# Editing a minibinder against a Vibrionaceae cytochrome c domain-containing protein

Target, a cytochrome c domain-containing protein from Vibrionaceae (possibly one domain of it): MKPLLVLSLTALSICLSHSVKAEQLRGQQLYQSLCTSCHGPKGHGDGIVGKALPEQPGNIYQGLNSWLESEAELIDTVLNGNEGMPAWGSVLSEQEVKLIFTYIEQVNE

Starting binder, 70 residues: MTEEDKEILESIKDVWDELAEKMKNNGQGEKIKLMYELQIEAIESGEIDPNTILEDDDVKDSLYEVILNQ

The target site comprises a helical stretch from Arg26 to Ser37, a nonpolar group of Ile48, Val49, Ala52 and Leu53, and a loop from Asn82 to Ser93, followed by helical Glu96. All structures and outcomes here are computed predictions, not experimental measurements.

The binder has three helices and initially lacks a reliable placement on the target. Each variant is made from and compared with the working design, the best one so far.

## W16S, I48W and L63N

The variant carrying W16S, I48W and L63N ranks about level with the starting design and is not kept. Helices 1 and 3 each trade a hydrophobic side chain for a polar one, and a loop gains a bulky ring. The placement stays uncertain.

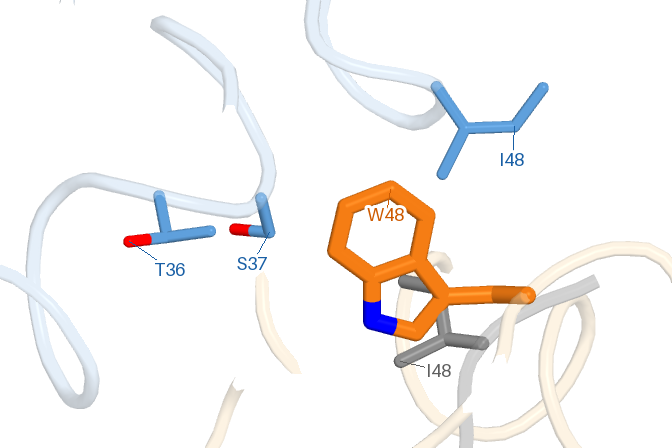
I48W near target Thr36, Ser37 and Ile48, with the old side chain in gray, the new one in orange and target residues in blue. Only one of the repeated predictions is pictured each time, with dashes for its possible hydrogen bonds; the discussion ignores those that don't recur across predictions.

## L19I and S62Q

Pairing L19I with S62Q leaves the rank essentially unchanged, so the starting design stays. One edit moves a side-chain branch closer to the backbone of helix 1, and the other lengthens a polar residue in helix 3. The binder still has no dependable position.

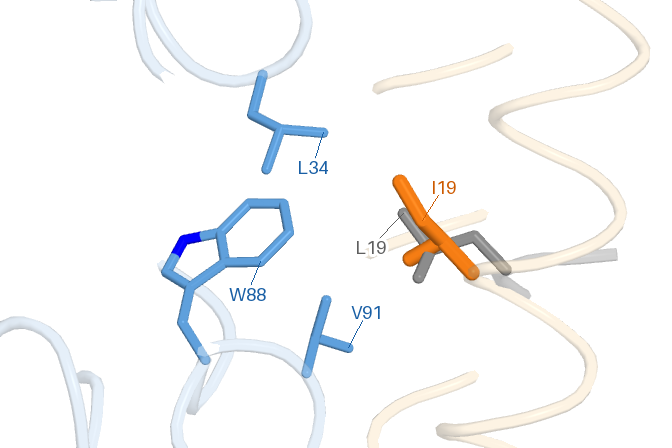
L19I with target Leu34, Trp88 and Val91.

## I32R, Q39N and Q70K

With I32R, Q39N and Q70K, the variant ranks lower and is dropped. It adds positive charge to helix 2 and the C-terminus and shortens an amide in helix 2. Neither design docks reliably, so contacts cannot explain the decline.

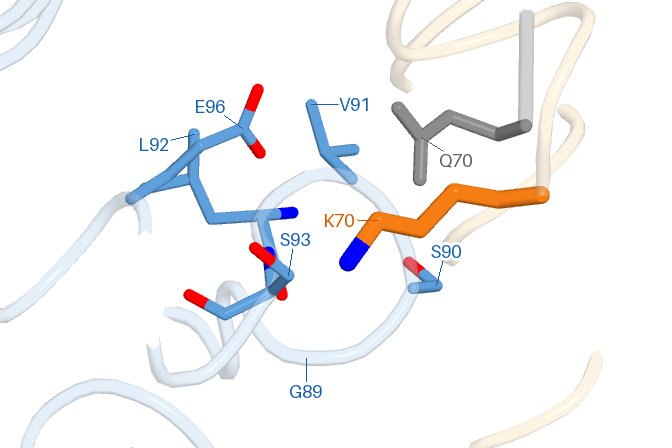
Q70K beside target residues Gly89 to Ser93 and Glu96.

## L19G, E47K and Q70N

L19G, E47K and Q70N together rank lower and are discarded. Glycine may destabilize helix 1, while the loop edits reverse a charge and shorten the terminal side chain. There is again no trustworthy interface to interpret.

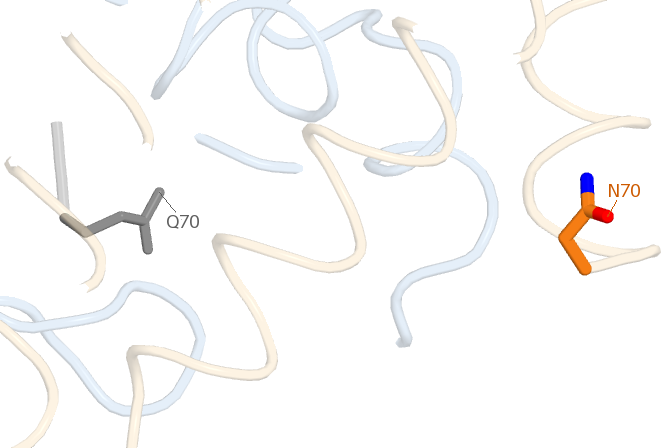
Q70N, with the old binder laid onto the new pose and no target residue near enough to draw.

## I32V and T52E

The variant with I32V and T52E ranks higher and becomes the working design. The binder now takes a defined position: Val32 in helix 2 rests against target Pro86, and loop residue Glu52 grazes target Gln32. A compact nonpolar side chain plausibly suits the proline ring, though neither edit is tested alone.

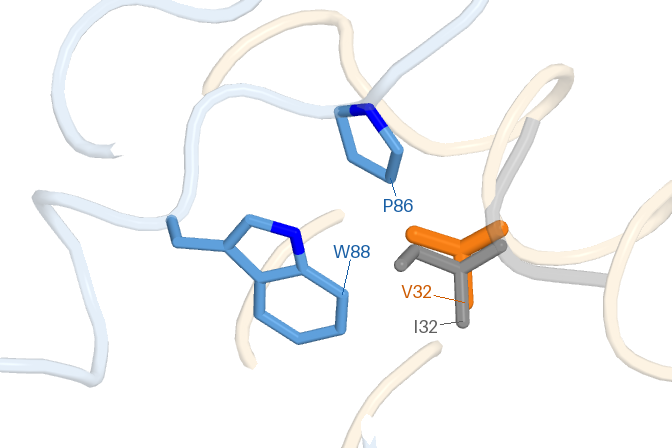
I32V with target Pro86 and Trp88.

## M23I, L38F and E52R

Combining M23I, L38F and E52R sends the rank far lower, and the edits are rejected. The defined placement disappears. Previously, Met23 in helix 1 lay against target Trp88 and Val91, and Leu38 in helix 2 against target Val49 and Ala52. A β-branched isoleucine or a larger phenylalanine may fit these nonpolar surfaces poorly, and the charge reversal at binder position 52 could also contribute.

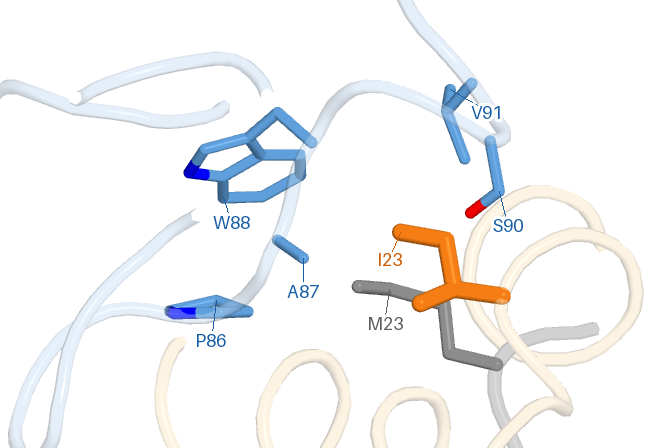
M23I with target Pro86, Ala87, Trp88, Ser90 and Val91.

## V59E and L63V

V59E and L63V, both in helix 3, rank higher and are carried forward. Glu59 keeps valine's contact with target Gln29, offering it a more polar neighbor. Where Leu63 pressed against target Ser33 and Leu34, Val63 only brushes Gln29 and Ser33.

Elsewhere, binder Leu19 reaches target Leu34, binder Lys31 hydrogen-bonds to the backbone of target Glu83, and binder Val66 exchanges target Leu92 for Leu30. The smaller side chain at position 63 may let the helices settle differently.

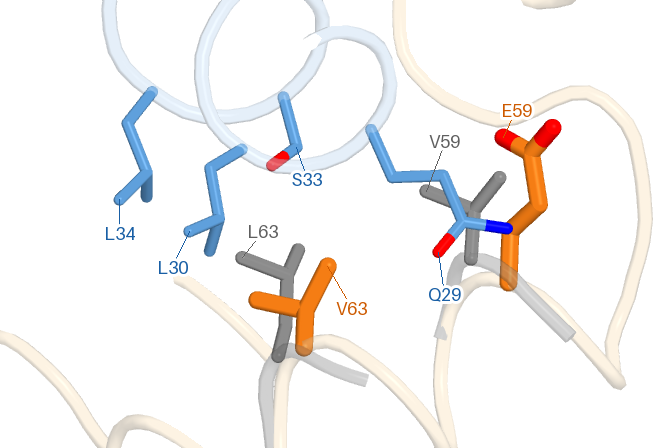
L63V and V59E with target Gln29, Leu30, Ser33 and Leu34.

## E47K and I53L

The loop edits E47K and I53L rank far lower and are set aside. In the working design, Glu47 lies against target Ile48 and Ile53 against target Ser33, whereas the variant cannot be placed with confidence. Either the reversed charge or the altered branching could disturb this loop.

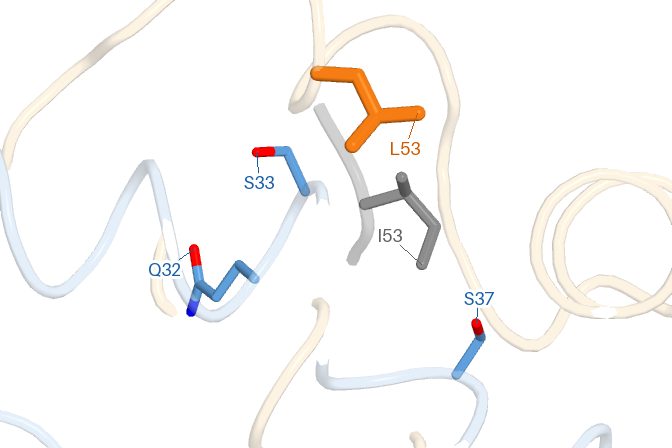
I53L with target Gln32, Ser33 and Ser37, the variant laid onto the earlier design's pose.

## V15L, Q39N and I48L

A higher rank follows V15L, Q39N and I48L, which all enter the working design. Leu15 in helix 1 makes a light new contact with target Ser33. Asn39 preserves the hydrogen bond to target Ser37 with less packing, and binder Leu48 stays against target Ile48. New contacts join binder Lys22, Ile53 and Val63 to target Val91, Ser37 and Gln29, respectively, suggesting a better overall fit that cannot be assigned to one edit.

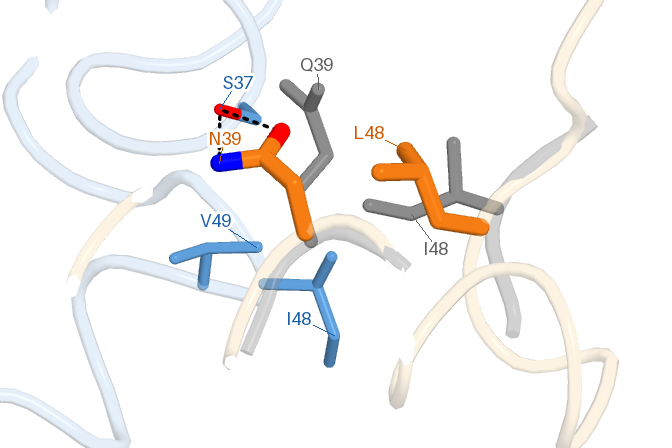
I48L and Q39N with target Ser37, Ile48 and Val49.

## A42V and L48I

A42V with the reversion L48I ranks lower, and the working design stands. Val42 in helix 2 meets target Ile48 and Val49, where alanine only skimmed Val49. Binder Ile48 adds a contact with target Ser37, while binder Ile53 loses its own. The β-branched side chains may displace the loop, so added contact need not mean a better fit.

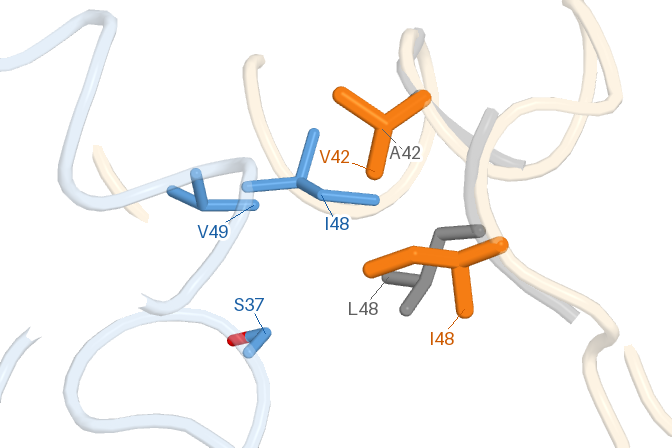
L48I and A42V with target Ser37, Ile48 and Val49.

## N26Q, K31R and M35V

The variant bearing N26Q, K31R and M35V ranks lower and is not retained. Gln26 in helix 1 sits more fully against target Ser90. In helix 2, Arg31 gains target Met85 but loses lysine's hydrogen bond to the Asn82 backbone, and Val35 falls short of target Trp88, which methionine reached. Binder Gln28 also leaves target Pro86. A poorer match to this target loop is a plausible cause.

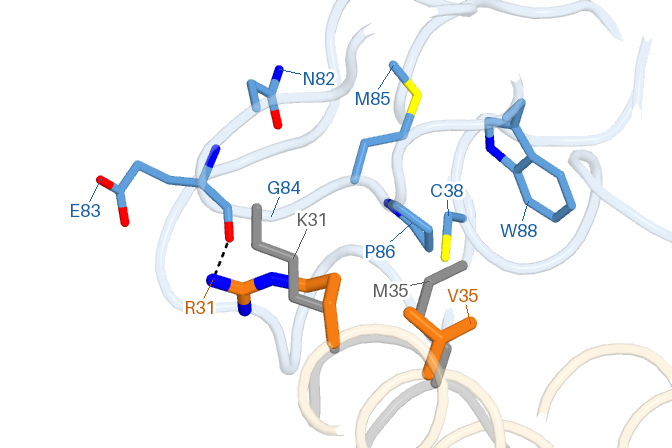
K31R and M35V with target Cys38, Asn82 to Pro86, and Trp88.

## L15Y, V32F and L34N

Introducing L15Y, V32F and L34N lowers the rank, so none is kept. Tyr15 hydrogen-bonds to the backbone of target Ser33, but Phe32 only skims target Pro86 and Trp88, replacing valine's closer fit to the proline. Binder position 34 stays in marginal contact with target Leu53. Binder Glu59 and Val63 both lose packing against target Gln29, perhaps because the larger rings shift the binder.

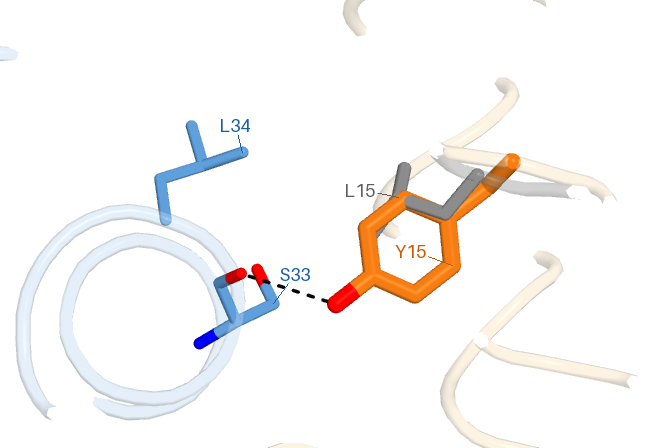
L15Y with target Ser33 and Leu34.

## W16L and E59Y

W16L and E59Y rank far lower and are abandoned. Leu16 loses tryptophan's light contacts with target Ser33, Leu34 and Trp88. Tyr59 gives up target Gln29 for a glancing contact with Ser33. Binder Leu19, Val63 and Val66 also lose their packing against target Leu34, Gln29 and Glu96, respectively, suggesting that helix 3 in particular is unsettled.

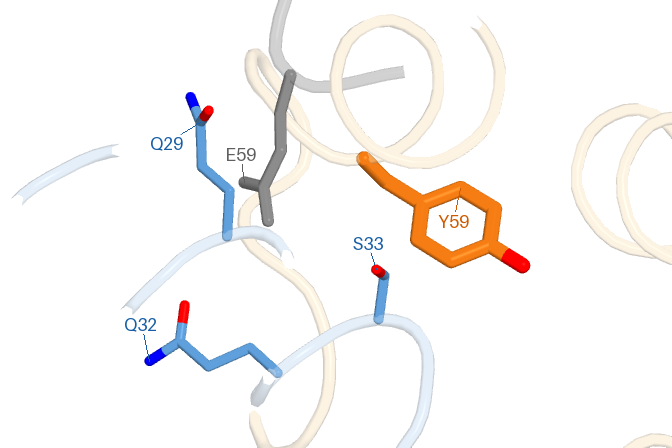
E59Y with target Gln29, Gln32 and Ser33.

## T2S and W16G

With T2S and W16G, the variant ranks higher and is adopted. Neither Ser2, near the N-terminus, nor Gly16 contacts the target consistently. Binder Tyr36 gains a hydrogen bond to the backbone of target Ser33, possibly using space vacated by tryptophan, and binder Asn26 settles against target Ser90. Some packing against target Pro86 and Ala52 is lost.

Binder Trp16 thus appears dispensable, which suggests that the preceding decline comes from Tyr59, or from leucine specifically at position 16.

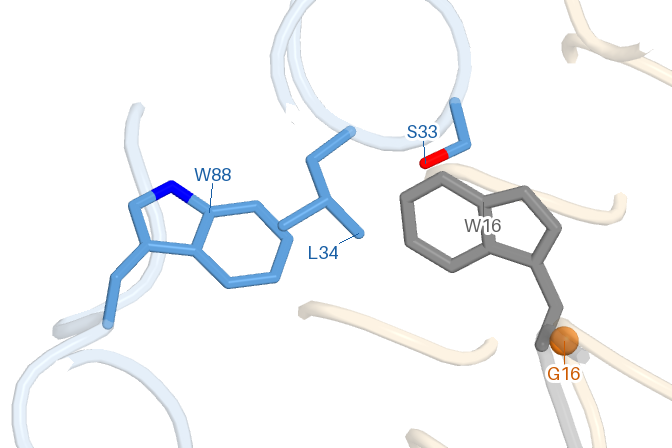
W16G with target Ser33, Leu34 and Trp88.

## D14E, L34R and D57P

D14E, L34R and D57P, one in each helix, move the rank higher and are retained. None of these positions has a persistent target contact before or after, although binder Gln70 now meets target Leu92. The effect is presumably indirect. Glutamate generally favors helices more than aspartate does, and arginine suits solvent exposure, but the contacts do not identify a cause.

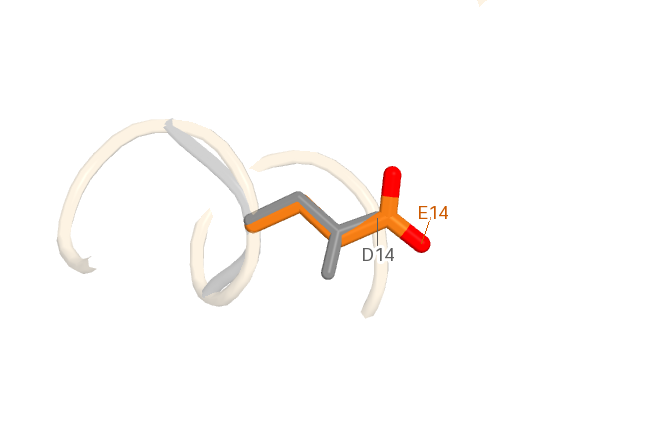
D14E, with no target residue near enough to draw.

## E18K and I67L

The pair E18K and I67L ranks lower and is left out. Position 18 in helix 1 stays off the interface, and Leu67 in helix 3 meets target Val91 as isoleucine did. Binder Val32 and Val63 even gain contacts, so the interface offers no clear explanation.

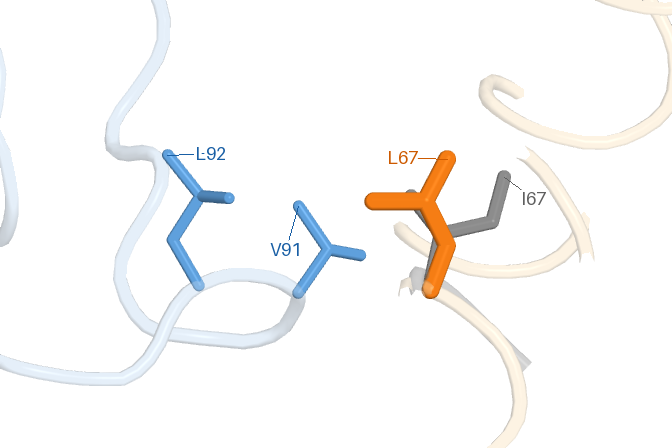
I67L with target Val91 and Leu92.

## L15A and L54I

L15A plus L54I ranks far lower, leaving the working design unchanged. Ala15 no longer reaches target Ser33, and the light contact of loop position 54 moves from target Ser33 to Gln32. Binder Leu19 and Met35 both lose target Leu34, and binder Val66 loses target Arg26. One or both replaced leucines may support the shape that presents those side chains.

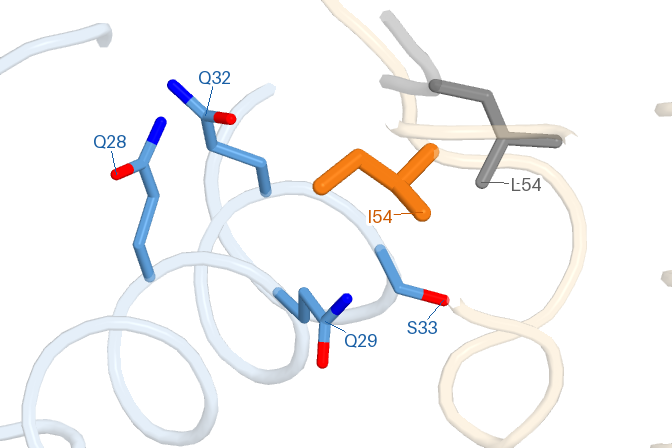
L54I with target Gln28, Gln29, Gln32 and Ser33.

## The final design

The best design overall is the one completed by D14E, L34R and D57P. It also carries T2S, V15L, W16G, I32V, Q39N, I48L, T52E, V59E and L63V. It ranks far higher than the starting design, and its interface is predicted with confidence.

Final sequence: MSEEDKEILESIKELGDELAEKMKNNGQGEKVKRMYELNIEAIESGELDPNEILEDPDEKDSVYEVILNQ

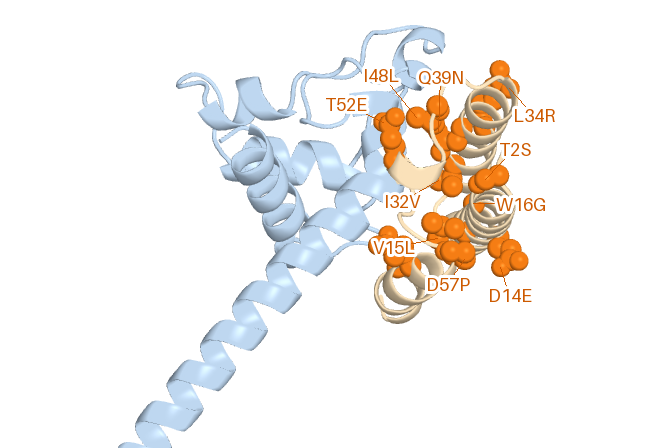
The final complex, with the target in pale blue, the binder in pale orange and side chains that differ from the start as orange spheres.

## What the target wants from a binder

The predictions favor a nonpolar center of aliphatic and methionine side chains. Binder Leu19, Met23, Met35 and Ile67 together cover target Leu34, Trp88 and Val91. Compact Val32 meets target Pro86, and Val66 meets target Arg26, Leu30 and Glu96. Binder Leu38 and Leu48 cover the target's Ile48, Val49 and Ala52.

Around this center, they favor hydrogen-bonding side chains. Binder Gln28, Lys31 and Tyr36 reach the target backbone at Ala87, Asn82 and Ser33, respectively. Binder Asn26, Asn39, Glu55 and Gln70 pair with target Ser90, Ser37, Gln28 and Glu96. Glutamate at binder position 59 lies against target Gln29, and smaller residues at 16 and 63 accompany higher ranks.

Because the edits come in groups, cautions about single positions remain tentative. The predictions disfavor combinations that put aromatic rings at binder positions 15, 32, 38 or 59, introduce β-branching at 23, 35, 42 or 54, shrink Leu15, or place positive charge at 47 or 52.